# A minibinder against an ASCH domain protein

The binder covers a mixed surface on an ASCH domain-containing protein from Parachlamydia acanthamoebae. A strand offers exposed backbone and a cysteine-tyrosine-proline patch, while nearby helices and loops add polar, charged and hydrophobic groups.

Target sequence: MLDINVEDQFFKLIKQGKKTVEGRLAKSKFLNLAPGDCLRINNQLIVFVQRVDCYPFFRDMLFHEGLKNVLPGCASLDEGENIYYRFYSREDEKKFGVIAVKLKLE

Starting binder, 94 residues: MSGFERAAEKLFRLAREAGMPDSIFFPFLNELRRLAARIRRMPRRQRRDPRRLVRYESPAFRRQRRRARAYLARRLGRRRELVSERALLRAIAE

Backbone model:
Amino acid sequence: MLDINVEDQFFKLIKQGKKTVEGRLAKSKFLNLAPGDCLRINNQLIVFVQRVDCYPFFRDMLFHEGLKNVLPGCASLDEGENIYYRFYSREDEKKFGVIAVKLKLE
Amino acid sequence: MSGFERAAEKLFRLAREAGMPDSIFFPFLNELRRLAARIRRMPRRQRRDPRRLVRYESPAFRRQRRRARAYLARRLGRRRELVSERALLRAIAE
């Protein structure tokens, strides 16, 4: 089981079932995630991994996974991309790529 | 760092050096990750023989590997792999 921390605003969206995809740099422990694995989010919520896919850039992830599924309430791919760059550098994005983790609340 | 994490990082670097398009590399990486997940579920001692691990390769994995090999064959002549299949399976099994 992998422990992750998610900012409170996105955590609420996960609990509500609105945010179904979590995006990270495709490195370290995220590369080993597989369908059926458990995540414990903010030491509170246990979710299951439904699917995992890697992409070259956050923009590709947002497009292919669906902006609404990754960042509910976000108005555009440009806005969504800028949100991710508050947390991750373009240099790291190029170095590692990104990984999308599709969540199942059960 | 696991053997697969090191192999994946090496694959990223070698794919970029070879100029492999993202449209070819990332589908292959994703199928390789899925293969690693299937093998990881085995007890470690059962993973020691790479020949047994080939049985867990999916048709999707074989298809994406074929596409990546075709690209490399066109660009690099007879060199068809960024990392040998045996080395990848060994890294996954670690």

The binder's second helix lies across target residues V52 to P56 and reaches N32 to D37. Its first helix meets target S28, N32, K94 and F96. All structures and outcomes here come from computed predictions, with no affinity measured. Each round is compared with the reference, the best design up to that point.

## Round 1: A37Q

A37Q, in the binder's second helix, is predicted to impair binding severely. The alanine only grazes target A34, and the glutamine variant cannot be placed on the target with confidence. A longer side chain may lack room here.

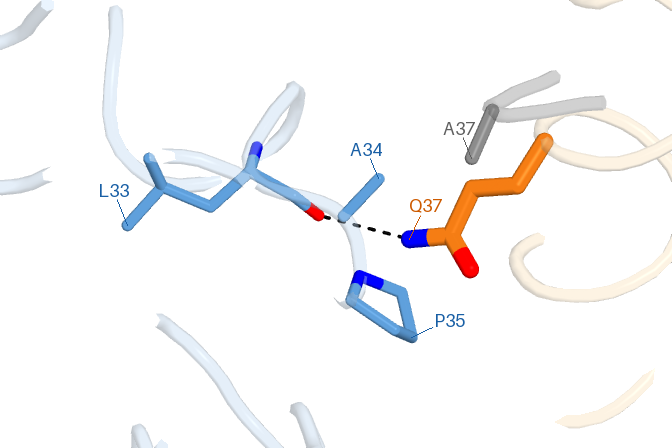
Binder A37Q beside target L33, A34 and P35, with the old side chain gray, the new one orange and target residues blue, as in all close-ups. These views use one predicted model apiece and draw its polar contacts as dashes; a bond that most other predictions lack is treated as absent in the text.

## Round 2: R16W

With R16W in the first helix, predicted binding falls sharply. The arginine donates a hydrogen bond to the backbone of target K94, whereas the variant yields no reliable complex. Losing that bond or accommodating a rigid indole could be responsible.

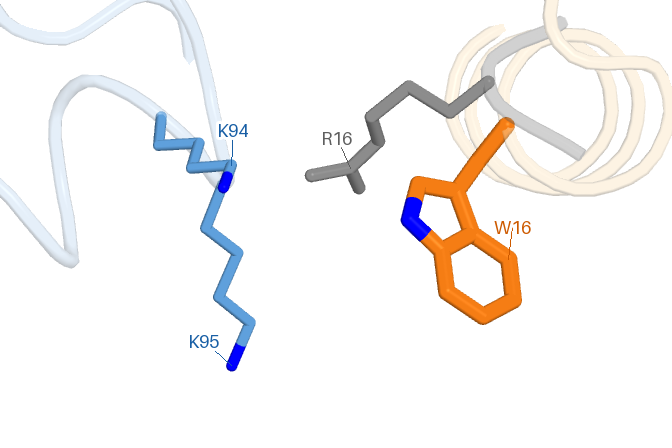
Binder R16W with target K94 and K95.

## Round 3: E5F, E9N and R16L

Together, the first-helix substitutions E5F, E9N and R16L are predicted to impair binding greatly. In the reference, binder E5 rests against target S28 and hydrogen-bonds to N32, binder R16 bonds to the target K94 backbone, and binder E9 has no lasting partner. Phenylalanine and leucine side chains cannot make those bonds, but the variant's placement is uncertain and no single substitution can be blamed.

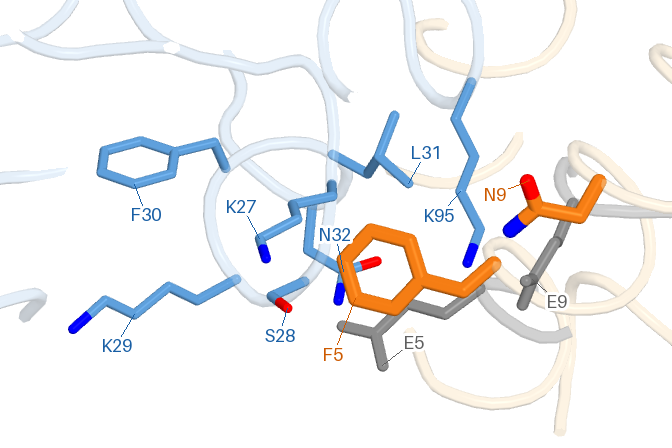
Binder E5F and E9N, overlaid on the earlier design's pose, with target K27 to N32 and K95.

## Round 4: F26L

A large predicted loss of binding follows F26L in the second helix. The phenylalanine lies against target C54, Y55 and P56, and with leucine no dependable binding mode emerges. The patch probably needs the ring's broad, flat face. The starting design remains the reference.

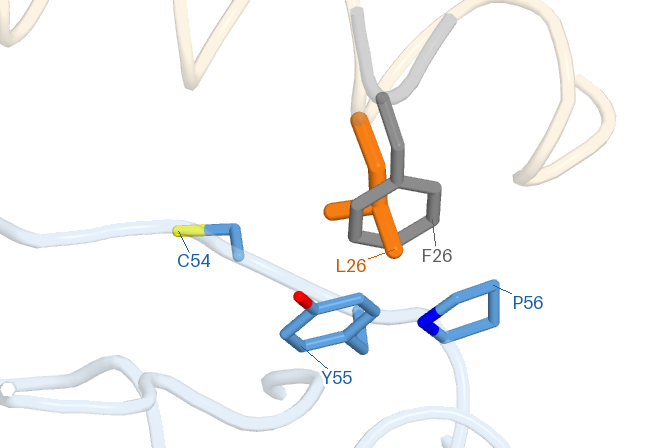
Binder F26L with target C54, Y55 and P56.

## Round 5: R33M and R79P

R33M in the second helix and R79P in a loop are predicted to improve binding greatly, and both enter the reference. Binder R33 touches target V52 and hydrogen-bonds to the backbone of L33 and V52. Methionine instead nestles against target L31 and C54, which may spare the cost of burying a charge. The gain comes despite a lost salt bridge between binder R40 and target D37. Position 79 makes no persistent target contact either way, so M33 is the likelier contributor, though it is not tested alone.

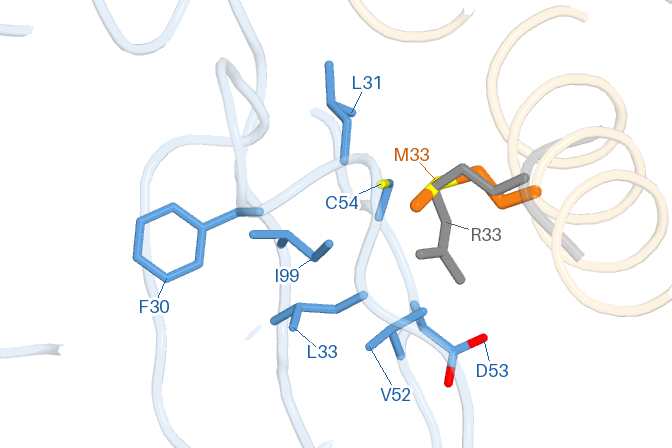
Binder R33M among target F30, L31, L33, V52, D53, C54 and I99.

## Round 6: F12Y and R86E

Pairing F12Y in the first helix with R86E in the sixth is predicted to impair binding markedly. Binder F12 leans on target F96. Tyrosine keeps that contact, adds target K95 and hydrogen-bonds to the K94 backbone. Binder R40 regains its salt bridge and R41 bonds to the target P35 backbone, while position 86 stays out of steady contact. These added interactions do not explain the loss, and the reference stands.

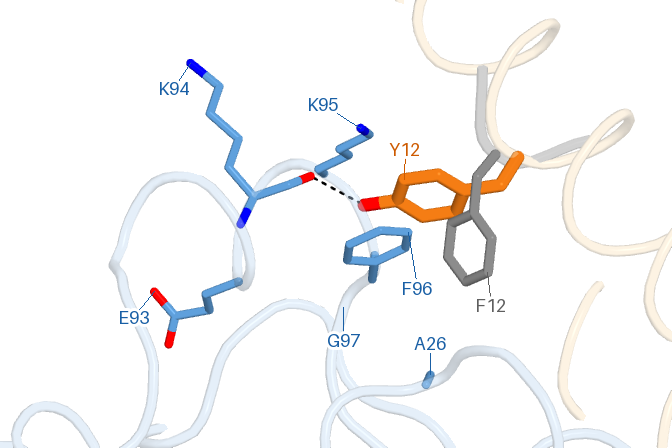
Binder F12Y with target A26 and E93 to G97.

## Round 7: A37W and R40Q

Predicted binding is far weaker with A37W and R40Q, both in the second helix, so neither is kept. Where alanine skims target A34 and P35, tryptophan presses on both, reaches V52 and bonds to the L33 backbone. However, glutamine loses binder R40's hydrogen bond to the target N32 backbone, and binder M33 leaves target L31. The indole may displace the helix, though the two effects cannot be separated.

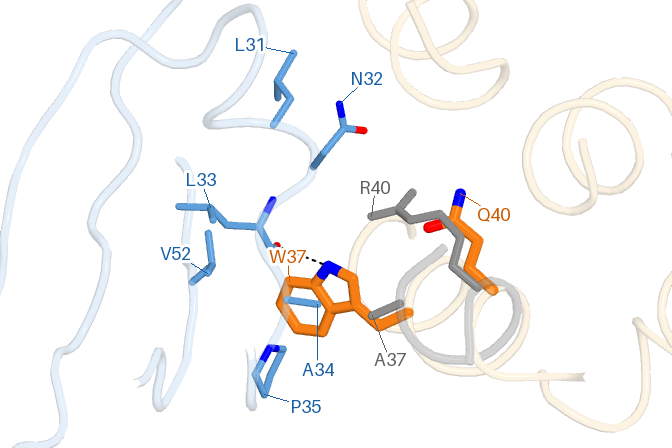
Binder A37W and R40Q with target L31 to P35 and V52.

## Round 8: S2T, F4L and L82A

S2T, F4L and L82A are predicted to improve binding, and all are carried forward. In the binder's N-terminal loop, threonine keeps serine's hydrogen bond to target N32 and adds packing against it, plausibly through its methyl group. First-helix position 4 only brushes target L31 and N32 before and after, and loop position 82 has no stable target contact. Elsewhere, binder F26 reaches target G97 and binder R40 recovers its salt bridge with target D37. The credit belongs to the set.

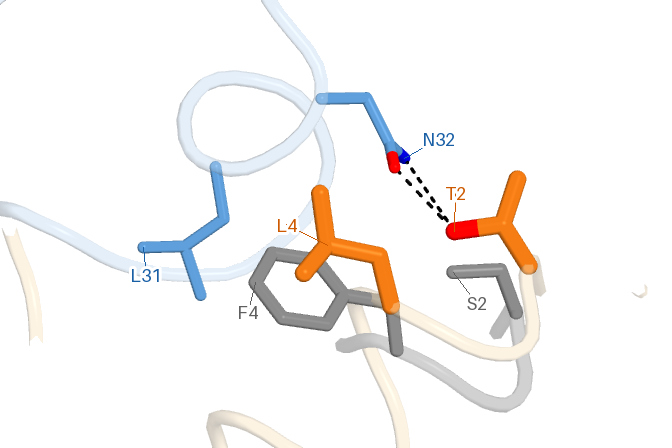
Binder S2T and F4L next to target L31 and N32.

## Round 9: F12Y

On its own, F12Y is predicted to impair binding and is dropped. Either ring sits against target F96, so the contacts offer no clear cause. The hydroxyl may be costly to shield from water. The loss is smaller than in round 6, but the reference has changed, so the difference cannot be assigned to R86E.

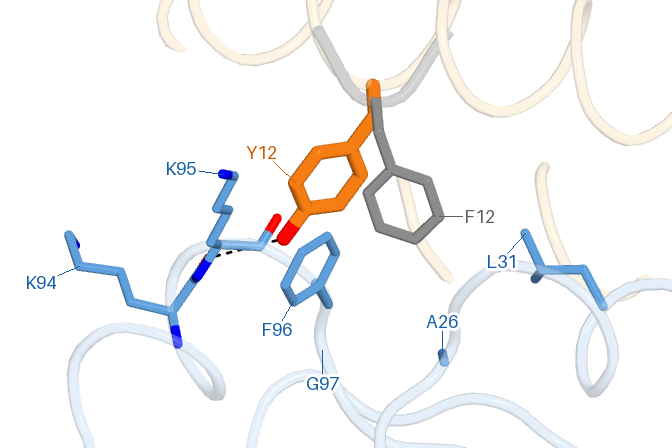
Binder F12Y with target A26, L31 and K94 to G97.

## Round 10: E5L, L29F and A37L

The combination of E5L, L29F and A37L is predicted to impair binding heavily, leaving the reference unchanged. There, binder E5 contacts target S28 and hydrogen-bonds to N32 and the K29 backbone. Binder L29 meets target C54, and A37 lies just within reach of target A34 and P35. The variant has no trustworthy bound arrangement. Lost hydrogen bonds and crowding along the second helix are both plausible causes.

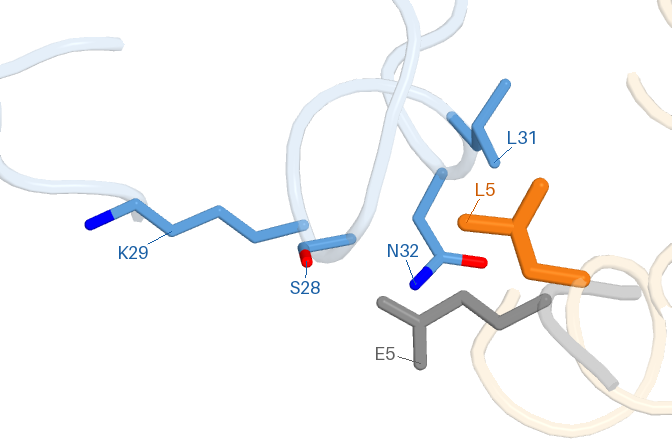
Binder E5L, superposed on the earlier design's pose, with target S28, K29, L31 and N32.

## Round 11: A8G and D22N

Binding is predicted to weaken with A8G in the first helix and D22N in the second, and both are discarded. Position 8 still grazes target L31, and position 22 still rests on target P56. Binder R40 trades its salt bridge with target D37 for a hydrogen bond to N32. Glycine may loosen the helix, or the aspartate's charge may matter.

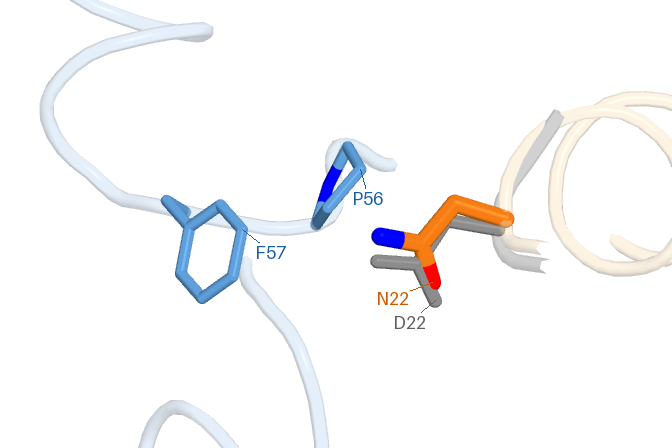
Binder D22N near target P56 and F57.

## Round 12: A15R

A15R, in the first helix, is predicted to improve binding and joins the reference. Alanine has no consistent target contact, while arginine extends to hydrogen-bond with the backbone of target K94. Its length and donor groups probably suit an exposed carbonyl near the end of that target helix.

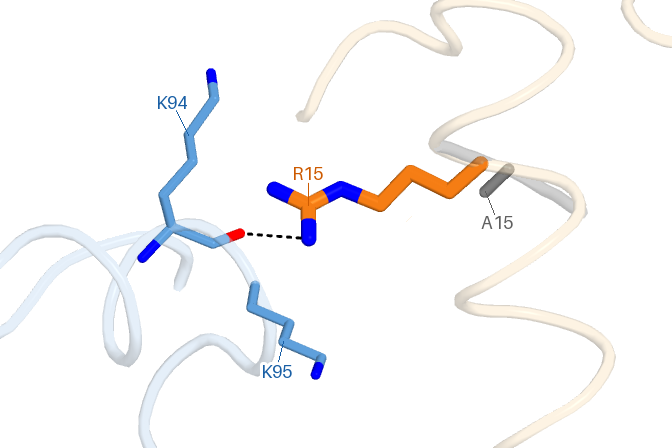
Binder A15R with target K94 and K95.

## Round 13: A37V

The substitution A37V is predicted to impair binding, so alanine stays. Valine turns a light touch on target A34 and P35 into firmer packing, evidently without benefit. Every larger residue tried here accompanies a loss, suggesting that the helix needs a close approach. Valine's lower helix propensity may also contribute.

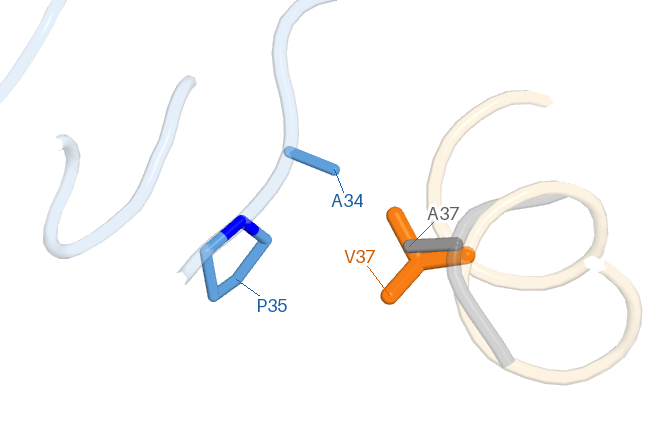
Binder A37V against target A34 and P35.

## Round 14: R16E

R16E leaves predicted binding essentially unchanged and is not adopted. Binder R16 now only brushes target K95, and glutamate finds no steady partner. With binder R15 supplying the bond to target K94, position 16 seems to matter less than in round 2, although the replacement also differs.

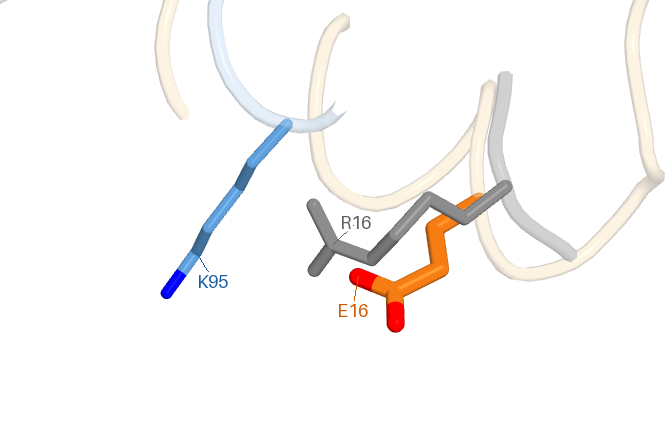
Binder R16E beside target K95.

## Round 15: F26L, M33L and R34K

Changing the second helix with F26L, M33L and R34K is predicted to impair binding severely, and the reference holds. Binder F26 spans target C54, Y55, P56 and G97, binder M33 meets target L31 and C54, and binder R34 forms a salt bridge with target D53. The variant has no reliable placement. Round 4 suggests F26L could suffice for the loss, leaving the other substitutions unresolved.

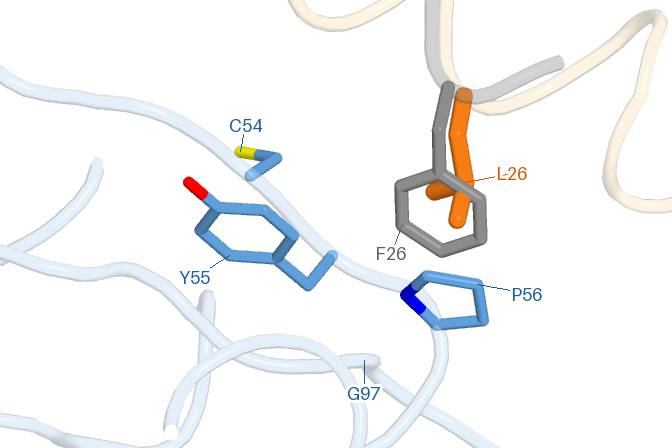
Binder F26L with target C54, Y55, P56 and G97.

## Round 16: E5G and D22E

E5G with D22E is predicted to impair binding substantially, and neither is retained. Glycine bonds to target N32 through its own backbone but gives up glutamate's packing against S28 and N32. Position 22 stays on target P56. Binder A8, M33 and A37 gain packing with target L31, V52 and P35, respectively, yet binder R15 loses its bond to target K94 and R40 its bridge to target D37. A more flexible first helix may let the binder shift away from these polar partners.

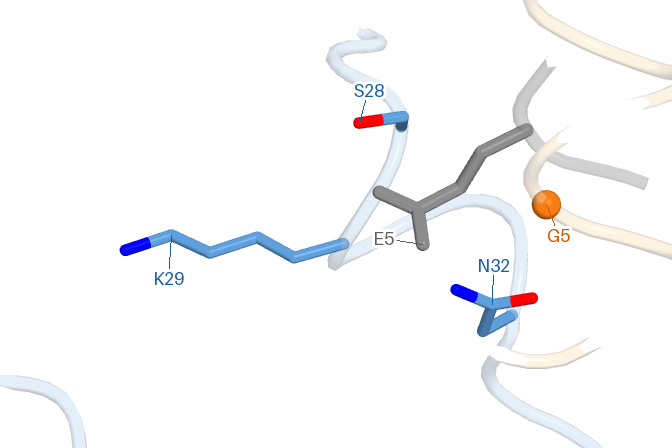
Binder E5G with target S28, K29 and N32.

## The final design

The best design is the reference from round 12, carrying S2T, F4L, A15R, R33M, R79P and L82A. It is predicted to bind far better than the start, with a confidently modelled interface.

Final sequence: MTGLERAAEKLFRLRREAGMPDSIFFPFLNELMRLAARIRRMPRRQRRDPRRLVRYESPAFRRQRRRARAYLARRLGRPREAVSERALLRAIAE

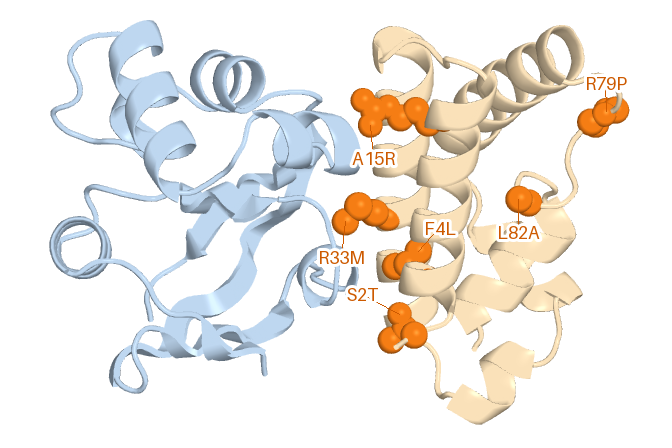
The whole final complex, with the target pale blue, the binder pale orange and side chains that differ from the start as orange spheres.

## What this target wants from a binder

The predictions favor a hydrophobic center: an aromatic ring at binder position 26 over target C54 to P56, with binder L29 and M33 around target C54 and the methionine also reaching L31. Against target F96, binder position 12 fares better as phenylalanine than as tyrosine.

Around that center, they favor polar side chains that reach specific partners. Binder T2 and E5 hydrogen-bond to target N32, a first-helix arginine reaches the target K94 backbone, and binder R34 and R40 pair with target D53 and D37. Binder N30 bonds to the target C54 backbone and D22 rests on target P56, though neither is tested alone.

The predictions argue against enlarging binder A37 or replacing F26 with leucine and, less directly, against first-helix glycines or removing the side chains of E5 and R40. Extra contacts alone do not ensure better predicted binding, particularly when established ones are lost in exchange.